# Side-chain replacements in a minibinder against BrxF

The target was BrxF, a P-loop-containing protein of the BREX-3 system from Bacillota.

Target sequence: MGLTDEITNALMIFSHKFYQLLLIAGDDSHKKSLLLKQIAESGNYAYVNLNLALSERLMMIPSHEHSLFVNQCIDEIINGISAETVIFDHIEILFEKPLNTDPMVLLKNISRHRKLISDWPGIIKDDILIYAKPGHREYVKYPVEVDYTIIDIDQNYKASF

Starting binder sequence: MMSEEEAKKFFENNPEAWRNLYRFISGEYTTYEAVEKGYLTEEEAEALLVFFAKKVREKKKKK

Predicted complex (target, then binder):
Amino acid sequence: MGLTDEITNALMIFSHKFYQLLLIAGDDSHKKSLLLKQIAESGNYAYVNLNLALSERLMMIPSHEHSLFVNQCIDEIINGISAETVIFDHIEILFEKPLNTDPMVLLKNISRHRKLISDWPGIIKDDILIYAKPGHREYVKYPVEVDYTIIDIDQNYKASF
Amino acid sequence: MMSEEEAKKFFENNPEAWRNLYRFISGEYTTYEAVEKGYLTEEEAEALLVFFAKKVREKKKKK
């Protein structure tokens, strides 16, 4: 199955899973952003640069309190959007250690109640979602789960619908 | 000196520049330190300062 067909199928079915979450993984960030912007133009979607949207809110909060308010800031962003499906691009801020949040848990929690398409700012290797490099303070790994949907633009992982 | 509109366009055209934004707003480094150490370009640092100054002015107007 080609990448275009995988994307089309994912867009039709991701909202029927326990987590209404579609992750776009792959090494080429520009290619992923173009894809997400094209999806946003095709329907009832809202495109969000999360690095920007979250930073704008956090810069008004004392830095020692950021970890206490990150979920509230995310809720404010989501609740300000009327579109049926939210698209997150540029989510690297979620991986910053001072926020003391688990990016996967955060995305899953949103997706229980709102249709969410999100960039994954990393790759899939051996059925593991990876962000950053070993030895970097931001380095994390998450085993892929069947309860949400993933498209790998590098096609090293075959999506399960 | 970069205008506020130019700073916004910079971030819109350079989405990777935001990956260090939280480190700046958390106070991990000043823009001077970040440029000296090579974490930010001078253009990125200017865009951050212009953008941050705009948000401070907007907050003061609401008070």
């Amino acid at each position: 199955m080609g990448l275009t067909d995988e994307i089309t199928n994912a867009l039709m079915i991701f909202s029927h899973k326990f987590y209404q979450l579609l992750l776009i993984a792959g090494d080429d960030s520009h290619k992923k952003s173009l894809l997400l912007k094209q999806i946003a133009e095709s329907g009832n979607y809202a495109y969000v640069n999360l690095n920007l949207a979250l930073s704008e809110r956090l810069m008004m909060i004392p830095s020692h309190e950021h970890s206490l308010f990150v979920n509230q800031c995310i809720d404010e962003i989501i609740n300000g959007i009327s579109a049926e499906t939210v698209i997150f691009d540029h989510i690297e801020i979620l991986f910053e250690k001072p926020l003391n949040t688990d990016p996967m848990v955060l995305l899953k929690n949103i997706s229980r109640h709102r249709k969410l398409i999100s960039d994954w700012p990393g790759i899939i290797k051996d059925d593991i979602l990876i962000y950053a490099k070993p030895g970097h303070r931001e380095y994390v790994k998450y085993p892929v789960e069947v309860d949400y949907t993933i498209i790998d633009i590098d096609q090293n992982y075959k999506a399960s619908f | 000196m970069m205008s506020e509109e130019e700073a916004k366009k910079f971030f819109e055209n350079n989405p990777e520049a935001w990956r260090n934004l939280y480190r700046f707003i958390s106070g991990e480094y000043t823009t001077y330190e970040a440029v000296e150490k090579g974490y930010l370009t001078e253009e990125e640092a200017e865009a951050l300062l212009v953008f941050f100054a705009k948000k401070v002015r907007e907050k003061k107007k609401k008070k």

All structures and outcomes here were computed, not measured in an assay.

1. The first step made L21Q/Y22A/S26L in the starting binder. L21 had rested on target S55, and S26 had grazed S63. Y22 had lain against target L58, H66, I93, E96, P98 and L99, hydrogen-bonding to H66. The modelled interaction got weaker, and the starting design remained the parent sequence. No reliable complex emerged. Losing the well-packed aromatic ring was a plausible cause, though the replacements were not separated.

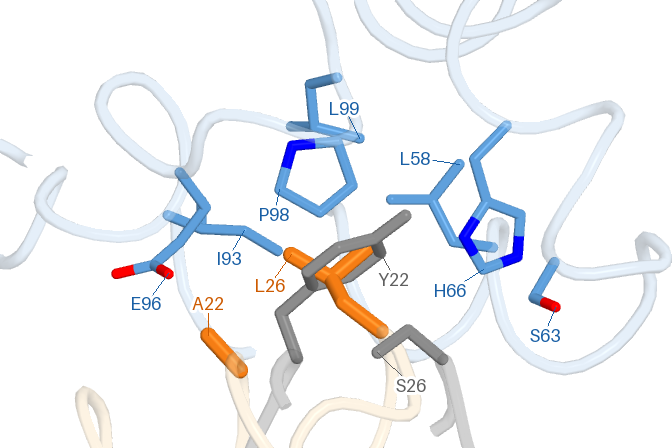
Y22A and S26L near target L58, S63, H66, I93, E96, P98 and L99, with old side chains gray, new ones orange and target residues blue. Here and below, any dashes link polar atoms that lie close in one sampled model; the text follows the consensus of the predictions, so the two can differ.

2. Next came P15G/I25A/K59R. Binder P15 had touched target H90, I25 had covered S55, L58 and M59, and K59 had met M60. The calculation disfavored the set, which was dropped. The binder's placement was uncertain, but alanine may have left a hydrophobic patch uncovered, and glycine may have loosened the second helix.

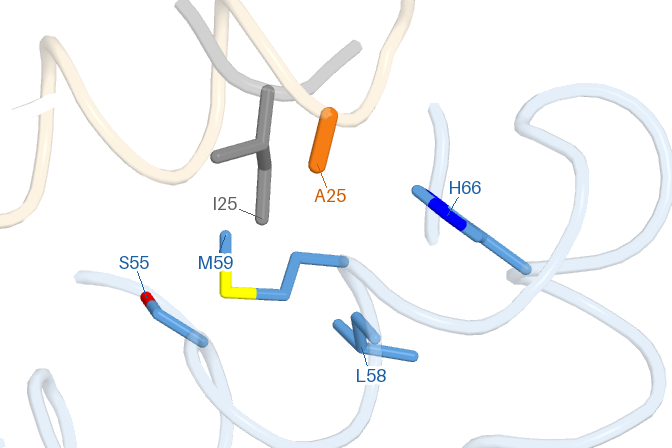
I25A with target S55, L58, M59 and H66.

3. In S26I/A34G/L48I, only S26 had reached the target, brushing S63. This design was predicted to bind better and became the parent sequence. I26 packed on target S63, while G34 and I48 made no lasting contact. Binder F11 gained target L52, W18 traded L52 for E92 and I93, and Y22 lost L58 and its hydrogen bond to H66. The larger nonpolar side chain at 26 may have improved the fit, but it was not tested alone.

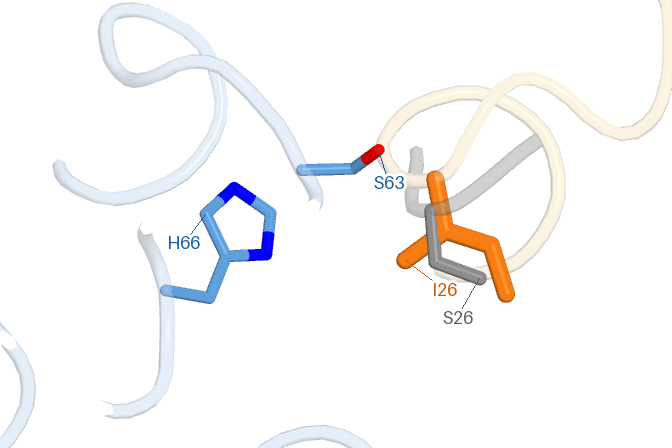
S26I beside target S63 and H66.

4. F51Y added a hydroxyl to a binder loop residue that had packed on target L52 and E56. The replacement was computed to be unfavorable and was not kept. Y51 hydrogen-bonded to target E56 and packed on E56 and M59, leaving L52. A new hydrogen bond need not be a net gain, since both partners must give up water, but the contacts did not settle the cause.

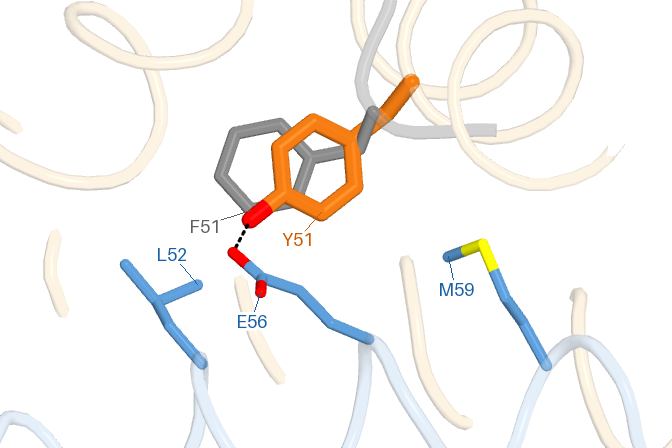
F51Y with target L52, E56 and M59.

5. I26L changed the branching of the side chain that had rested on target S63. Predicted binding stayed about the same, and the parent sequence kept I26. Leucine met target P98 instead, suggesting that this spot could accommodate either hydrophobic shape.

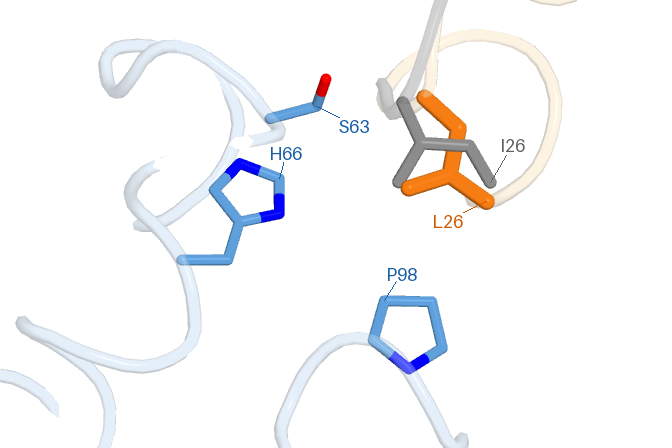
I26L among target S63, H66 and P98.

6. This step combined F11L/I48L/F51Y. Binder F11 had touched target L52, F51 had touched L52 and E56, and I48 had no stable contact. The modelled interaction became much weaker, so the set was discarded. Y51 kept both partners and hydrogen-bonded to E56, but L11 no longer reached the target. Binder W18 lost target E92, I93 and E96, while Y22 regained L58 and its bond to H66. Reduced packing at 11 and 18 may have outweighed the gains.

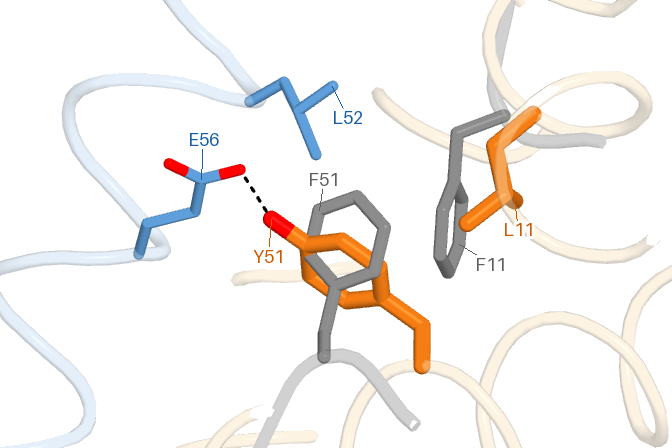
F51Y and F11L beside target L52 and E56.

7. N20P/F52Y altered a second-helix residue without steady target contact and a fifth-helix ring that had lain on target M59. The calculation favored the pair, making it the new parent sequence. Y52 covered both M59 and M60, whose flexible, sulfur-containing side chains suit aromatic rings. P20 stayed off the interface, though it could have affected the helix's shape, so neither replacement earned sole credit.

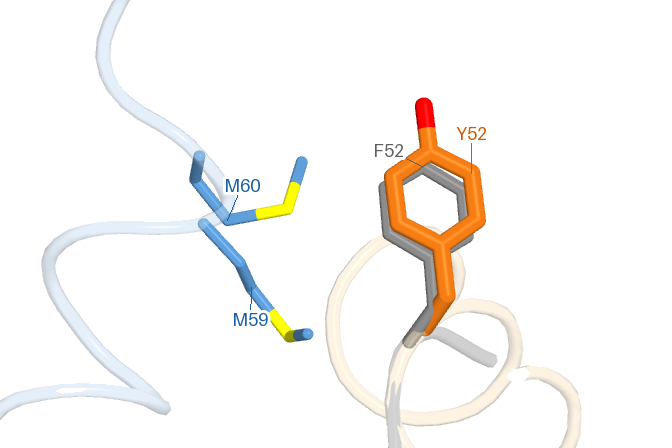
F52Y with target M59 and M60.

8. A7L/W18Q/K59Y followed. Binder W18 had packed on target N51, E92, I93 and E96, K59 had skimmed M60, and A7 had no regular partner. The design was predicted to bind much worse and was set aside. It gave no dependable binding arrangement from which to read a cause.

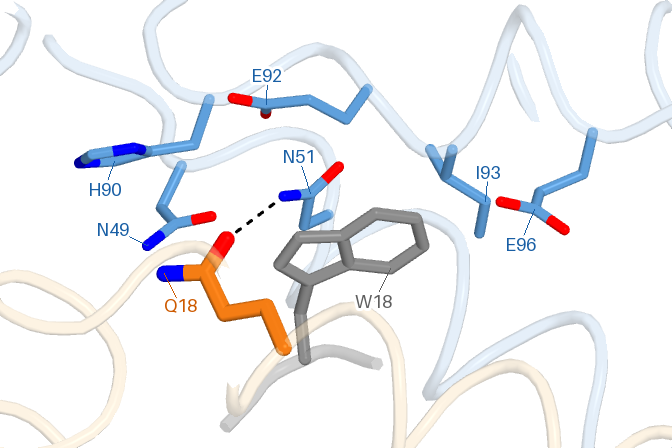
W18Q with target N49, N51, H90, E92, I93 and E96.

9. W18Q/K60L replaced the same tryptophan along with a lysine that had stayed clear of the target. This was computed to be strongly unfavorable, and the parent sequence stood. Q18 hydrogen-bonded to target N49 and N51 and packed on N51, L52 and H90, while L60 found no partner. Binder R19 and R23 gained salt bridges to target E138. In this sequence, those polar gains may not have repaid the lost packing on E92, I93 and E96.

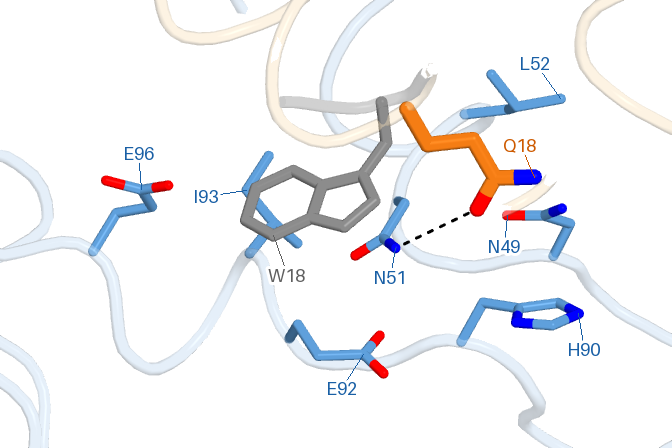
W18Q near target N49, N51, L52, H90, E92, I93 and E96.

10. In W18Q/K54M/K59Y, the old W18 and K59 had the contacts described in step 8, and K54 had none that persisted. The modelled interaction weakened greatly, and nothing was carried forward. Q18 hydrogen-bonded to target N51 and also touched L52 and H90, Y59 packed on M60, and M54 remained free. Binder R19 reached target E92, E96 and Y131. However, binder L21, I25 and F51 lost target S55, L58 and L52, respectively, suggesting a poorer fit along that target helix.

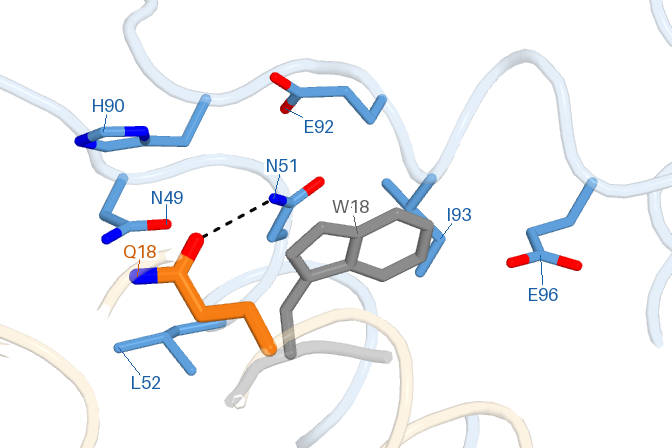
W18Q shown with target N49, N51, L52, H90, E92, I93 and E96.

11. F51Y/K59Y put tyrosines where F51 had met target L52 and E56 and where K59 had just reached M60. The pair was disfavored by the calculation and dropped. Y51 added target M59 and a hydrogen bond to E56, and Y59 packed on M60. Binder L21 gained target M59, while K55 lost M60. These mostly added contacts did not explain the decline.

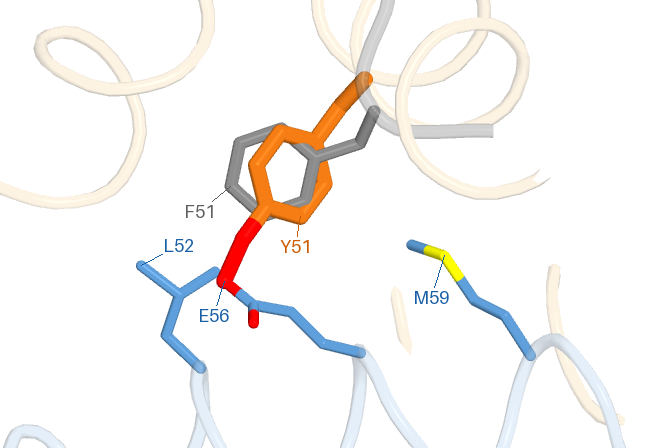
F51Y beside target L52, E56 and M59.

12. L21V/Y22M/F51L changed three interface residues. L21 had touched target S55, Y22 had touched I93 and E96, and F51 had touched L52 and E56. Predicted binding fell sharply, leaving the parent sequence unchanged. No trustworthy complex was obtained. Removing two rings while shortening a leucine probably sacrificed too much packing surface.

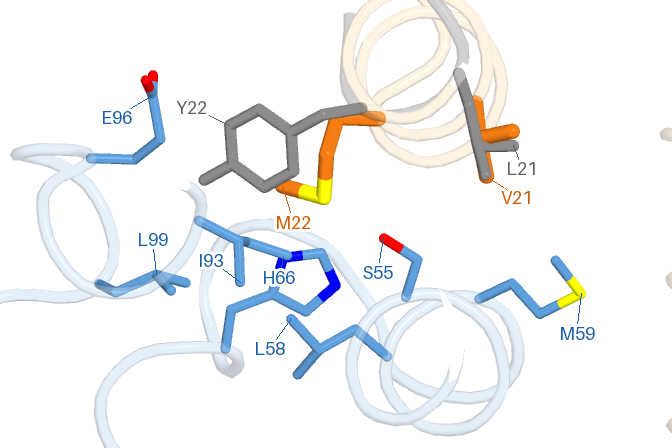
Y22M and L21V with target S55, L58, M59, H66, I93, E96 and L99.

13. W18Q/V50A/F51Y came next. W18 had covered target N51, E92, I93 and E96, F51 had covered L52 and E56, and V50 had no steady contact. The modelled interaction got stronger, and this became the parent sequence. The binder shifted: Q18 hydrogen-bonded to target N51 and packed on L52, while Y51 hydrogen-bonded to E56 and packed on M59. Binder E12 gained target L52, R19 formed a salt bridge with E138, and R23 packed on E96. L21 lost target S55, and K55 lost E56 and M60. W18Q and F51Y had previously appeared only in disfavored designs, so their pairing, or the noncontacting A50, may have allowed a better seating.

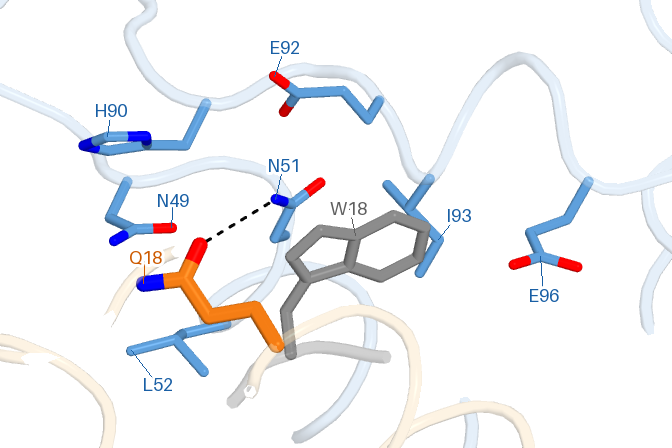
W18Q among target N49, N51, L52, H90, E92, I93 and E96.

14. F11L/Q18Y/K55W replaced the binder residues that had, respectively, touched target L52, bonded to N51 while touching L52, and rested on M59. The calculation strongly disfavored the set, and it was discarded. With the complex uncertain, crowding by the two new rings and lost packing at 11 were only possibilities.

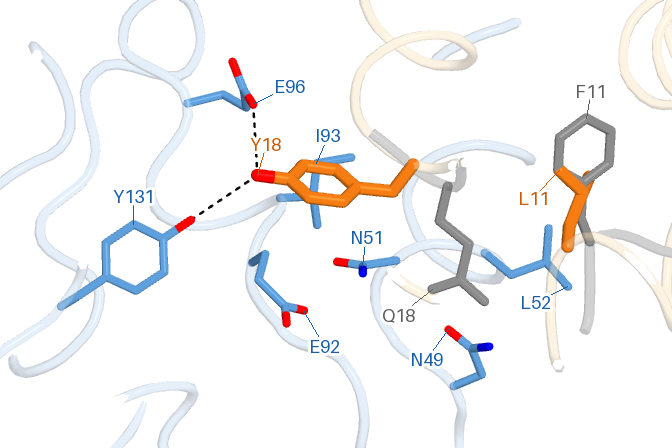
Q18Y and F11L with target N49, N51, L52, E92, I93, E96 and Y131.

15. In E12G/Q18I/L21M, E12 and Q18 had packed on target L52, L21 had grazed it, and Q18 had hydrogen-bonded to N51. The design was predicted to bind worse and was not retained. The binder moved again, forming backbone hydrogen bonds from G12 to target H90 and from P15 to N51. I18 packed on target N51, E92 and I93, and M21 brushed S55. Binder Y22 traded target I93 for P98 and L99, and R23 stopped packing on E96. Leaving L52 and losing the glutamine's hydrogen bond may have cost more than the new contacts supplied.

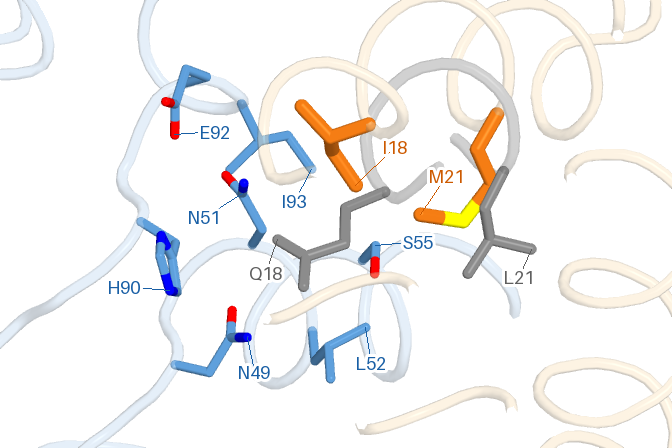
Q18I and L21M with target N49, N51, L52, S55, H90, E92 and I93.

16. K59R replaced a lysine that had packed on target M60 and I61 and hydrogen-bonded to the I61 backbone. It was computed to be favorable and was kept. R59 bonded to the backbones of target L58 and I61 and packed on M60, I61 and P62. Its guanidinium group can donate several hydrogen bonds, which probably suited the exposed carbonyls where this target helix ends. Tested alone, it showed a benefit that was not apparent in the mixed set of step 2.

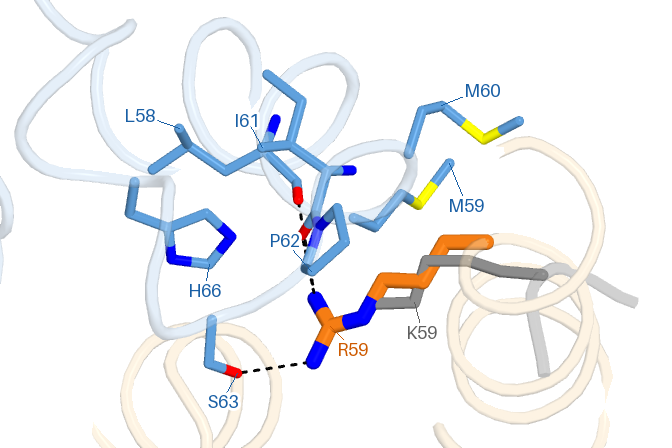
K59R with target L58, M59, M60, I61, P62, S63 and H66.

Step 16 gave the best design, carrying W18Q/N20P/S26I/A34G/L48I/V50A/F51Y/F52Y/K59R. It was predicted to bind far better than the start, with a confidently modelled interface.

Final binder sequence: MMSEEEAKKFFENNPEAQRPLYRFIIGEYTTYEGVEKGYLTEEEAEAILAYYAKKVRERKKKK

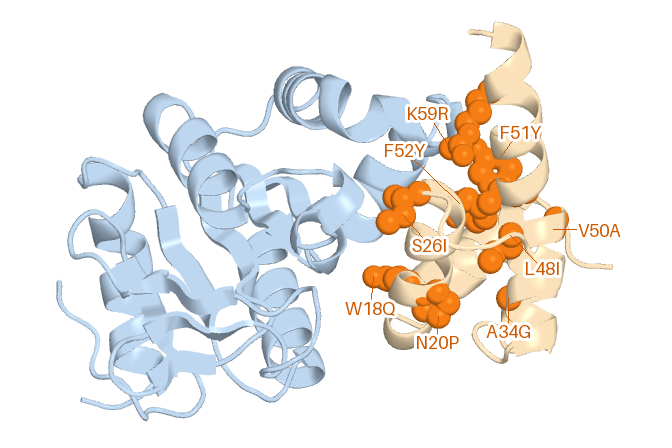
The final complex, with the target pale blue, the binder pale orange and side chains differing from the start as orange spheres.

The predictions favored broad hydrophobic coverage of the target's L52–M60 stretch. Binder F11 lay on target L52, I25 covered S55, L58 and M59, and Y51, Y52, K55 and V56 gathered around M59. Binder Y22 supplied a ring against target N51, E92, I93 and E96. Position 26, beside target H66, E96 and P98, accepted isoleucine or leucine when the two were compared.

Among polar contacts, the clearest preference was for arginine at binder position 59, facing the target backbone at L58 and I61. The favored design also paired binder R19 with target E138, R23 with E96 and E138, and E28 with R137, although R23 sat near the like-charged R137. Binder Q18 and Y51, bonded to target N51 and E56, were favored only together and alongside A50.

The calculations argued against sets that shrank binder F11, Y22 or I25 or put tyrosine at 59, though none of those replacements was isolated. They also cautioned against judging a side chain by its added hydrogen bond without considering how the whole binder sat.